Editing a nanobody against a Roadblock/LAMTOR2 domain protein

The target is a Roadblock/LAMTOR2 domain-containing protein from Verrucomicrobiae. The site lies mostly along a helix, with contributions from neighbouring strands and a loop.

Target sequence: MNPQILSSSLAALRHTGSVFGVLLTKGREVLHQDTALPDDRLAELVANLDDIAYYFEQEKRRPDQISFGYDGGNLLLFLRGDLRLLLLHHQVDEVDDLAAAATGFLKDHAMSALVEQWALERSSA

Starting nanobody: EVQLQASGGGLVQAGGSLRLSCAASGRTFGIIASAWFRQAPGKEREFVTAIFWLAGIASYTDSVKGRFTISRDNAKNTVYLEMNSLKPEDTAVYYCATTTRSRRKSLSDEERYDYWGQGTQVTVSS

Computed backbone of the complex, before any changes:
Amino acid sequence: MNPQILSSSLAALRHTGSVFGVLLTKGREVLHQDTALPDDRLAELVANLDDIAYYFEQEKRRPDQISFGYDGGNLLLFLRGDLRLLLLHHQVDEVDDLAAAATGFLKDHAMSALVEQWALERSSA
Amino acid sequence: EVQLQASGGGLVQAGGSLRLSCAASGRTFGIIASAWFRQAPGKEREFVTAIFWLAGIASYTDSVKGRFTISRDNAKNTVYLEMNSLKPEDTAVYYCATTTRSRRKSLSDEERYDYWGQGTQVTVSS
Repeated sequence: MNPQILSSSLAALRHTGSVFGVLLTKGREVLHQDTALPDDRLAELVANLDDIAYYFEQEKRRPDQISFGYDGGNLLLFLRGDLRLLLLHHQVDEVDDLAAAATGFLKDHAMSALVEQWALERSSA
Repeated sequence: EVQLQASGGGLVQAGGSLRLSCAASGRTFGIIASAWFRQAPGKEREFVTAIFWLAGIASYTDSVKGRFTISRDNAKNTVYLEMNSLKPEDTAVYYCATTTRSRRKSLSDEERYDYWGQGTQVTVSS
């Protein structure tokens, strides 16, 4: 398992299109964040995302992605079980391109032993 | 601590419309979701609708789908309930409720919500 490979892939997402923030969580645990948010705003965002993910888990209609507006930008949220990837971006018309990149990232990493191992190491730190 | 003020109730004829408001004040930092519940005389309080503040994603109980619309205005810390095609069975005290914490509970579960308004009476005459 190599956490640097995952971090490099997340950095690539950060430089895609107009992306200005990347957040990856497992449940409420932050696995990676590259955002300009202060700690209290990041915690609020993580709590919101966890609640939204839980809602969709209960609805039996589980979207793979959700796009919505946010003060100062746009949010594109990807749901894969307990794993949540959020991209903050400026250009609303790039959602399809960002979704393709994020889906590629998630296909490569979300169900892999690397992501599970990396998350376990972070949660025990 | 969050204080909630519900308003907009009243008496209306069946088929009519009302708009309820729920203004949040105090420590409104980090509001995650708001909901409307209602309680008719002699009945238990029941879920009507809820909305996530961040995403604007709404959920409705089946009996109000297509007739009621929940919305929020984040700048004003206010949630609205537009009620159309009102029926006598909609008569109840309507309570708004809000949470600032993720609760891993259904949006329809009263225990999810930390703060509650005093309620506003809606009466629909036939």

Numbering is sequential along each chain and follows no antibody scheme. The target helix presents acidic E44, D50 and D51 alongside A47, N48, I52 and the aromatic Y54, Y55 and F56. The strands add F68 and L75, and the loop adds R28. All structures and outcomes are computed rather than measured, with each effect drawn from a comparison of predicted interfaces.

Trial 1 applies F52L+S102Y+S106L to the nanobody. F52 in CDR2 rests against target D51, I52 and Y55. In CDR3, S102 hydrogen-bonds to target R28, D50 and D51, and S106 grazes target Y54. The modelled interaction gets much weaker, and no reliable pose emerges. Tyrosine may be too large for the polar niche of S102, though any of the edits could be responsible.

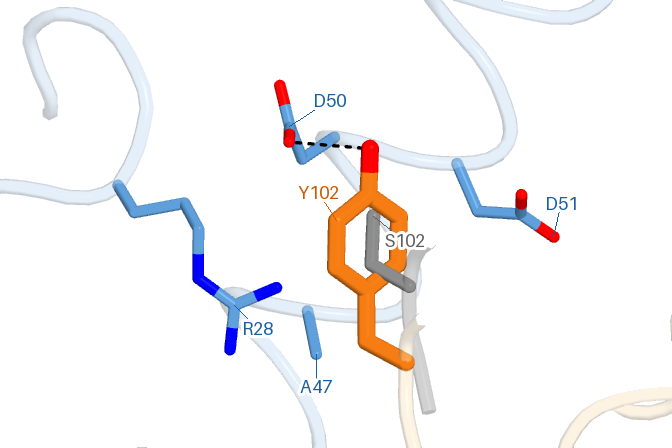
Binder edit S102Y is shown with the old side chain gray, the new one orange, and target R28, A47, D50 and D51 blue. In every panel, a dashed line is a polar contact in that particular model; the description keeps to bonds found in a majority of the models.

Trial 2 combines I32L+T99N+K105G. I32 in CDR1 lies against target A47, N48 and D51, while in CDR3 T99 has no consistent partner and K105 brushes target Y54. The result is a much weaker modelled interaction. The nanobody's placement is uncertain, so contacts cannot explain the loss.

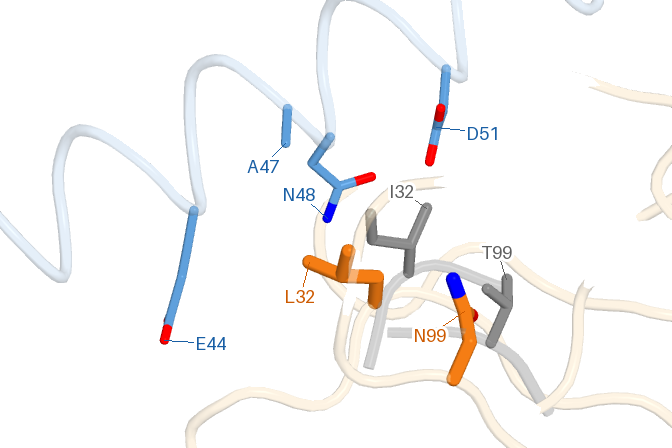
Binder edits I32L+T99N appear with target E44, A47, N48 and D51.

Trial 3 makes F29P+S59E+R104S. F29 in CDR1 touches target R41 and E44, and S59 in CDR2 touches target Y55. R104 in CDR3 forms a salt bridge with target D50 and lies against target Y54. The modelled interaction weakens sharply, leaving no dependable pose. Serine may be too short to reach both partners of R104, and glutamate adds negative charge near an acidic site.

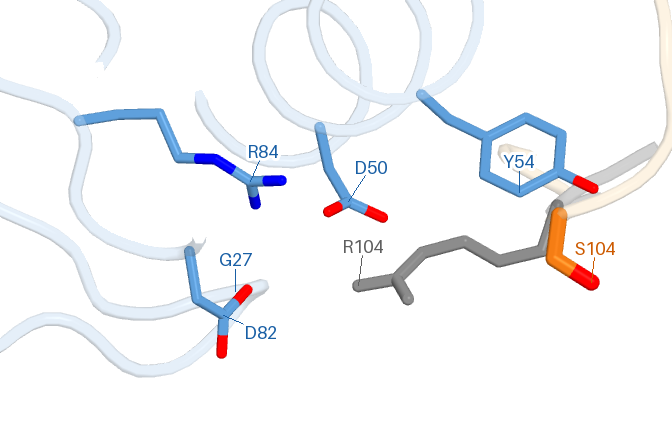
Binder edit R104S is overlaid on the earlier pose, beside target D50, Y54 and R84.

Trial 4 introduces I32M+L54W+L107N. I32 sits on the target helix, L54 in CDR2 meets target N48, F68 and Y70, and L107 in CDR3 meets target Y55. Here the modelled interaction becomes far weaker, and the binding geometry is unresolved. Tryptophan may crowd its site, or asparagine may cover the target tyrosine poorly.

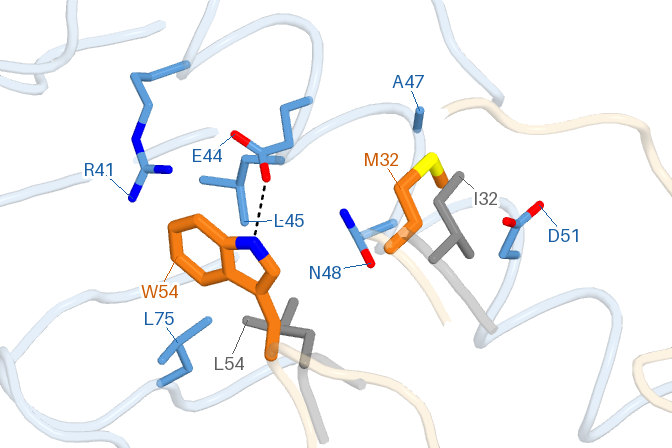
Binder edits I32M+L54W appear with target L45, A47, N48, D51 and L75.

Trial 5 tests L54S+R101G+R104N. L54 packs beside target F68, R101 in CDR3 only skims target D51, and R104 pairs with target D50. A large weakening of the modelled interaction follows, without a trustworthy pose. Removing both a hydrophobic side chain and a salt bridge is a plausible cause.

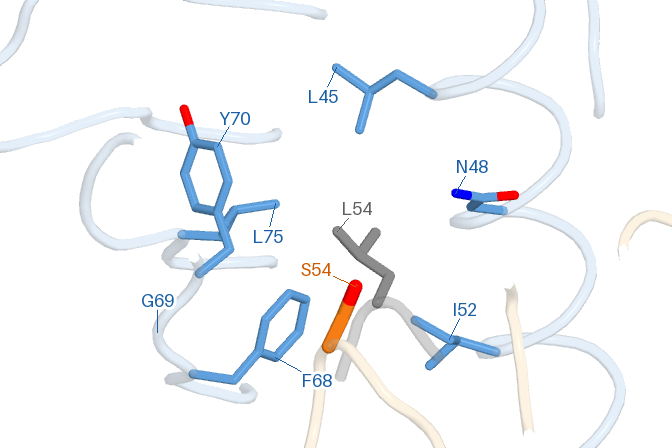
Binder edit L54S is shown among target N48, I52, F68, Y70 and L75.

Trial 6 makes I32F+L54I+K105G. I32 and L54 both touch target N48, and K105 has marginal contact with target Y54. The modelled interaction is much weaker, and the complex cannot be placed with confidence. Both I32F and L54I stay hydrophobic, so shape may matter, although glycine could also loosen CDR3.

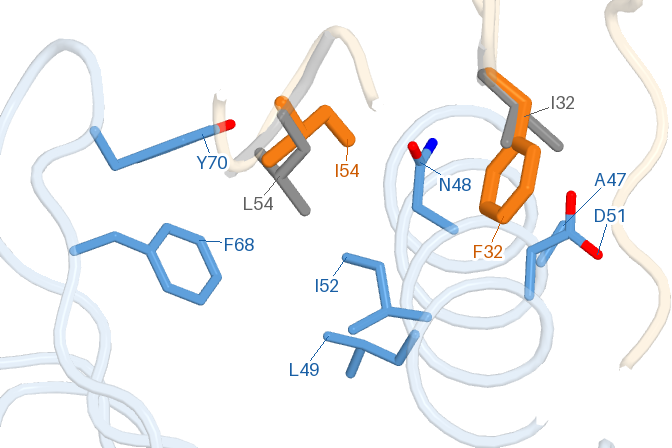
Binder edits I32F+L54I are overlaid on the earlier pose, with target A47, N48, D51 and F68.

Trial 7 is the single edit R104H. Besides engaging target D50 and Y54, the arginine sits near the like charge of target R84. The modelled interaction is essentially unchanged, so the starting design remains the best design so far. Histidine hydrogen-bonds to target D50 and keeps the packing and backbone hydrogen bond with target Y54, while binder L54 gains contact with target L75. Reduced repulsion may offset the lost salt bridge.

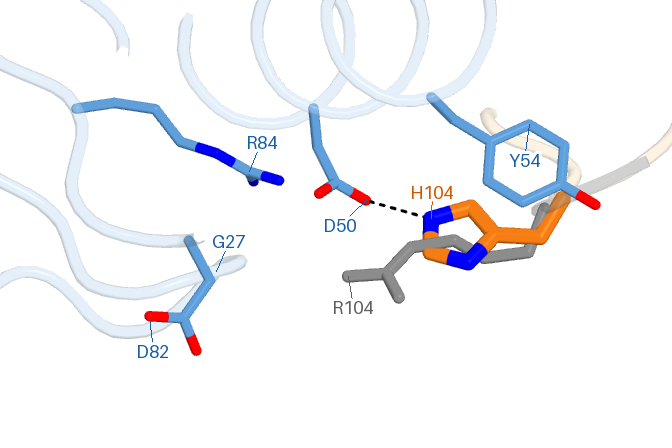
Binder edit R104H appears with target D50, Y54 and R84.

Trial 8 combines F29S+I32M+R104H. F29 leans on target R41 and E44, I32 on target A47, N48 and D51, and R104 engages target D50 and Y54. The modelled interaction gets stronger, and all three edits carry forward. S29 has no steady partner, M32 keeps the isoleucine's neighbours, and H104 hydrogen-bonds to target D50. Binder S102 and R103 lose hydrogen bonds to target D51. Since R104H alone is neutral, the CDR1 edits probably contribute, but the contacts do not show how.

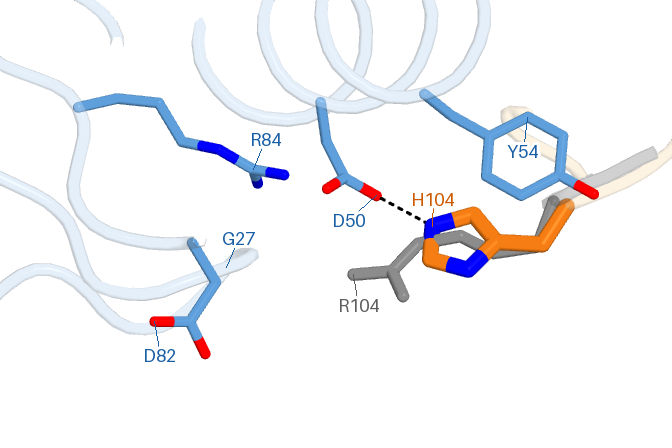
Binder edit R104H is shown beside target G27, D50, Y54, D82 and R84.

Trial 9 makes L107I, at a residue resting on target Y55. This strengthens the modelled interaction, and the edit is kept. Isoleucine meets the same tyrosine, while binder S102 trades contact with target A47 for packing and a hydrogen bond to target D50. Branching closer to the backbone may seat CDR3 more favorably.

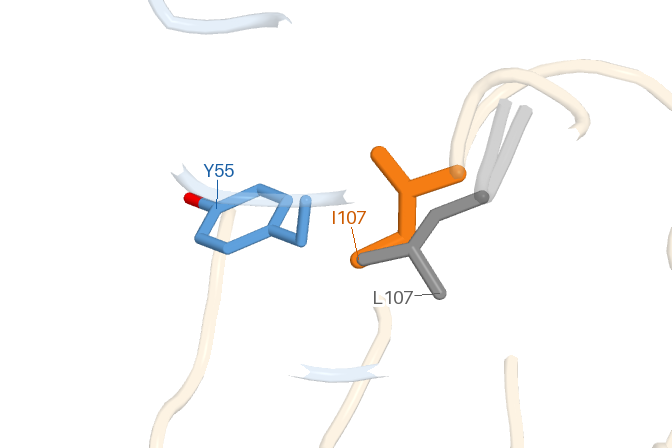
Binder edit L107I appears next to target Y55.

Trial 10 applies S29P+F52L+S102L. S29 grazes target E44, F52 covers target D51, I52 and Y55, and S102 nestles among target R28, D50 and D51. The modelled interaction weakens greatly and loses its defined pose. As in trial 1, the aromatic ring goes while the serine grows, so the two likely causes cannot be separated.

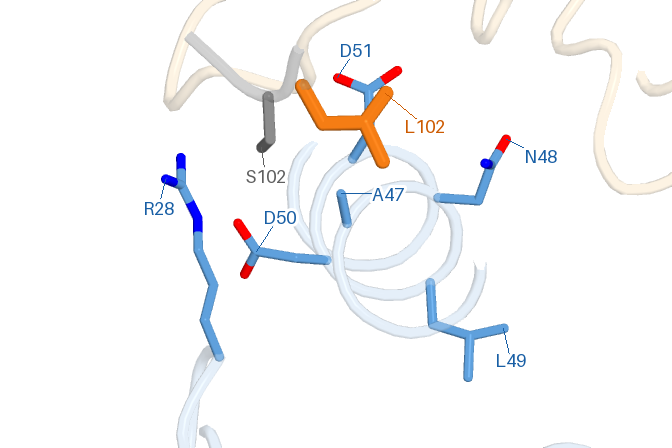
Binder edit S102L is overlaid on the earlier pose, with target R28, A47, D50 and D51.

Trial 11 introduces A58T+T99N+T100V, at one CDR2 and two CDR3 positions that lack steady contact with the target. The modelled interaction comes out stronger, making this the best design so far. N99 hydrogen-bonds to target D51, T58 brushes target Y55, and V100 has no consistent partner. Binder S29 also gains a hydrogen bond to target E44, and binder L54 and I57 gain packing on target I52 and Y55, respectively. Asparagine's longer reach may help, but it is not tested alone and does not rescue the combination in trial 2.

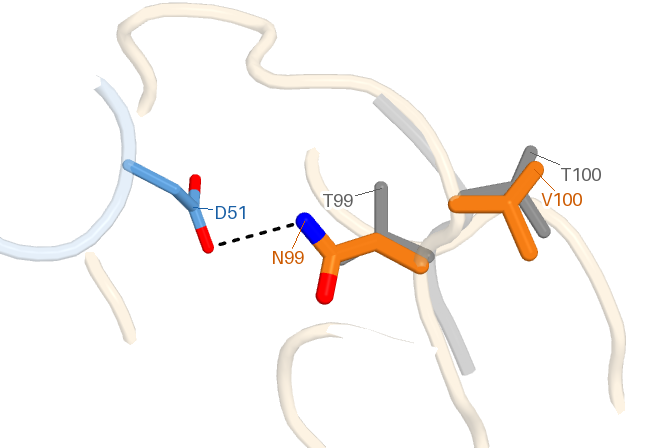
Binder edits T99N+T100V are shown with target D51.

Trial 12 tests S29L+A55P+R103S. S29 hydrogen-bonds to target E44, A55 in CDR2 touches target F68, and R103 skims target D51. The modelled interaction gets much weaker. L29 contacts target R41 instead, P55 meets target I52 and F68, and S103 stays marginal. Packing is lost between binder S59 and target Y55, and between binder S102 and target D51. The missing hydrogen bond, a proline-distorted CDR2 or reduced positive charge could each contribute.

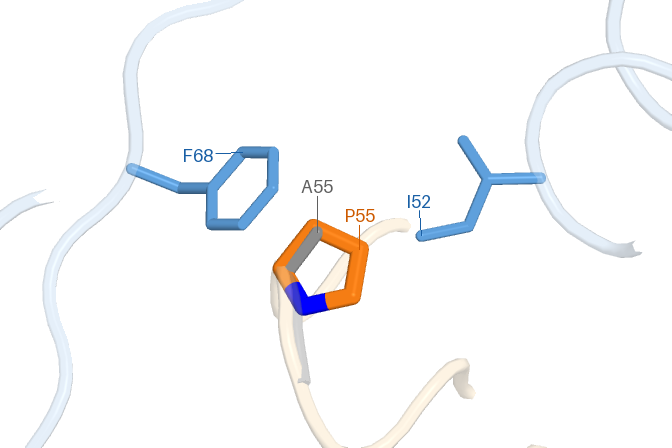
Binder edit A55P appears with target I52 and F68.

Trial 13 makes A33P+H104R+R112K. A33 in CDR1 grazes target D51, H104 engages target D50 and Y54, and R112 in CDR3 forms a salt bridge with target D51. A far weaker modelled interaction results. P33 packs against target D51 and K112 keeps the salt bridge, while R104 pairs with target D50 but approaches target R28 and R84. Binder N99 and S102 lose their hydrogen bonds to target D51 and D50, respectively. Repulsion and a disturbed polar network may outweigh the added salt bridge.

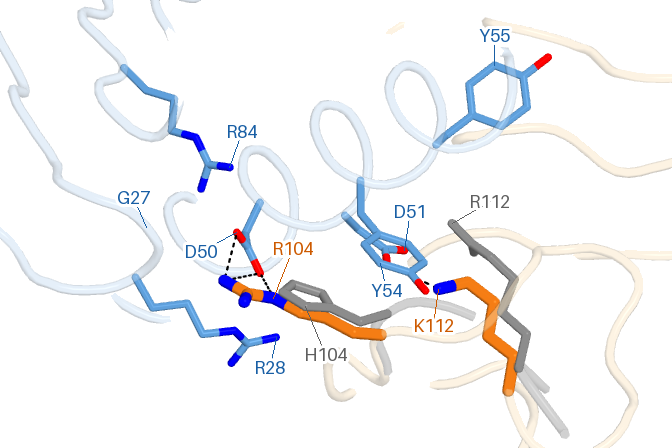
Binder edits H104R+R112K are shown with target R28, D50, D51, Y54 and R84.

Trial 14 is R112Y alone, replacing the arginine paired with target D51. The modelled interaction weakens sharply. Tyrosine touches and hydrogen-bonds to that aspartate, and binder S102 and R103 gain hydrogen bonds to it too. However, binder S29 lets go of target E44, and binder L54 of target I52 and L75. Neutral hydrogen bonds appear to be a poor substitute for this charge pair, and the ring may also shift the pose.

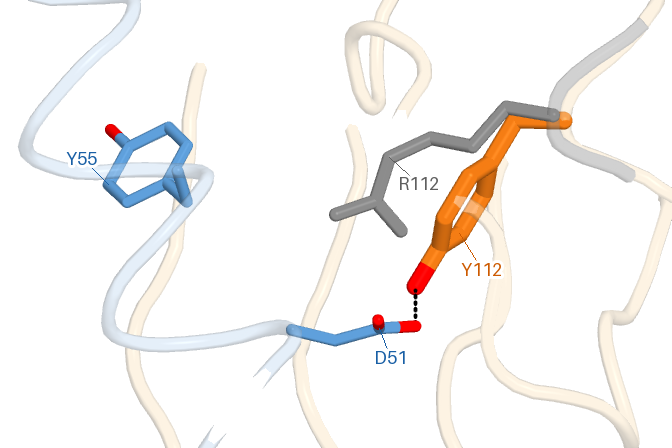
Binder edit R112Y appears beside target D51 and Y55.

Trial 15 combines M32I+N99D+H104R. M32 lies on target A47, N48 and D51, while N99 and H104 hydrogen-bond to target D51 and D50, respectively. The modelled interaction becomes much weaker, with no reliable pose. Two edits restore starting residues, while D99 probably sets one negative charge against another, making it a likely but unproven cause.

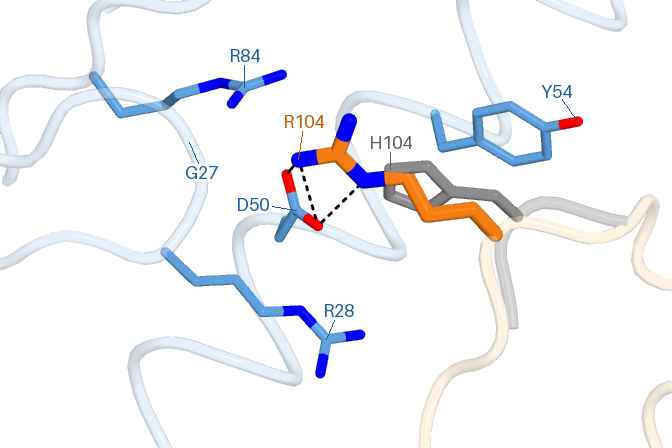
Binder edit H104R is shown with target R28, D50, Y54 and R84.

Trial 16 makes I57T in CDR2, where isoleucine touches target Y55 and F56. The modelled interaction holds about level, and the edit is not kept. Threonine retains only the contact with target F56, suggesting that this position tolerates a smaller, more polar side chain.

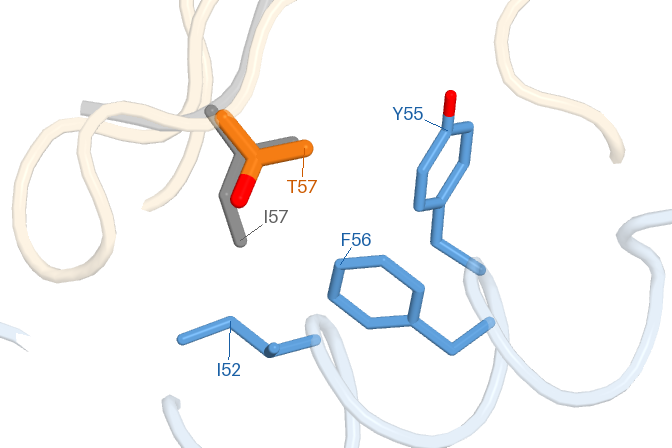
Binder edit I57T appears with target I52, Y55 and F56.

Trial 17 applies S29D+L54Q+R112L. S29 hydrogen-bonds to target E44, L54 sits among target N48, I52, F68 and L75, and R112 pairs with target D51. The modelled interaction is far weaker and the pose uncertain. Each edit is a plausible mismatch, placing an acid near an acid, an amide in a largely hydrophobic patch, or a hydrocarbon where a salt bridge was.

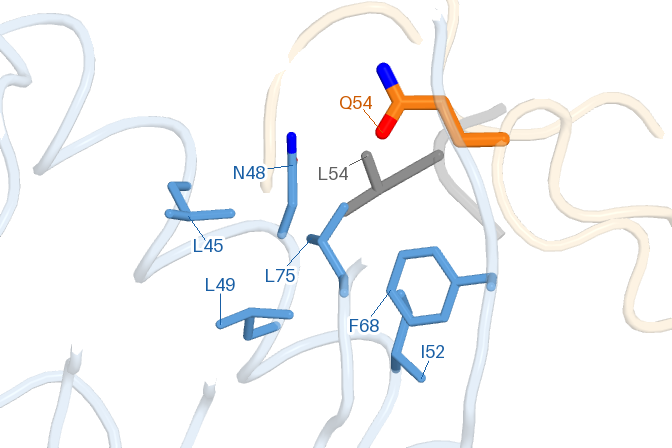
Binder edit L54Q is shown among target N48, I52, F68 and L75.

Trial 18 tests S29Y+I31E+N99S. S29 and N99 hydrogen-bond to target E44 and D51, respectively, and I31 in CDR1 brushes target N48. The modelled interaction gets much weaker. Y29 and E31 make only glancing contact, S99 has no steady partner, and binder S102 loses hydrogen bonds to target D50 and the backbone of target D51. Losing these polar links along the helix probably accounts for much of the decline.

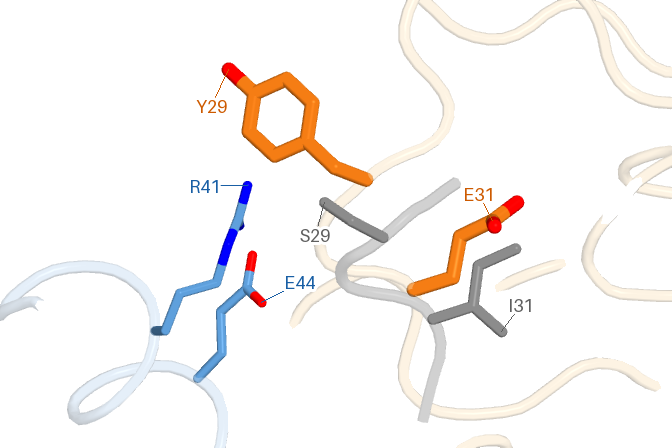
Binder edits S29Y+I31E appear with target R41 and E44.

The best design overall comes from trial 11 and carries F29S+I32M+A58T+T99N+T100V+R104H+L107I. Its interface is confidently predicted, and its modelled interaction is much stronger than that of the starting design.

Final sequence: EVQLQASGGGLVQAGGSLRLSCAASGRTSGIMASAWFRQAPGKEREFVTAIFWLAGITSYTDSVKGRFTISRDNAKNTVYLEMNSLKPEDTAVYYCATNVRSRHKSISDEERYDYWGQGTQVTVSS

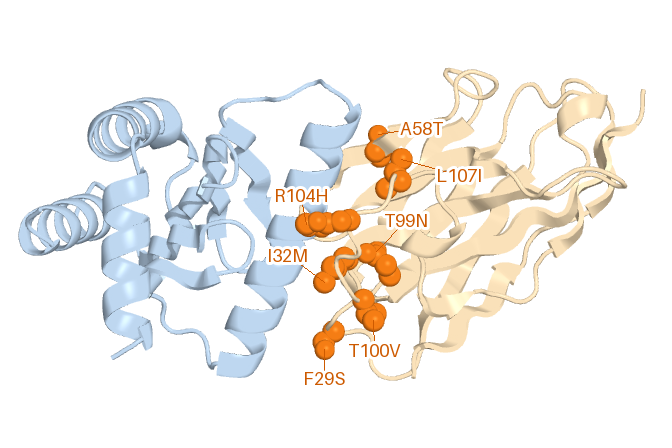
The final complex is shown with the target pale blue, the binder pale orange, and side chains that differ from the start as orange spheres.

The predictions favor a binder that surrounds target D50 and D51 with complementary CDR3 side chains: arginine at 112 for a salt bridge, and asparagine at 99, a small serine at 102 and histidine at 104 for hydrogen bonds. Histidine alone, however, only matches arginine at 104. In CDR1, the favored design has serine at 29 facing target E44 and methionine at 32 across the helix. Hydrophobic packing completes the interface, with binder F52 and I107 on target Y55, and binder L54 and a small A55 beside target F68. Binder position 57 accepts isoleucine or threonine.

The predictions disfavor uncharged residues at binder position 112, bulk at 102, acids at 29, 31 or 99, prolines at 29, 33 or 55, and every tested replacement of F52 or L54. Single edits support the preferences for isoleucine over leucine at 107 and arginine over tyrosine at 112. The other preferences rest on combined edits and are less certain.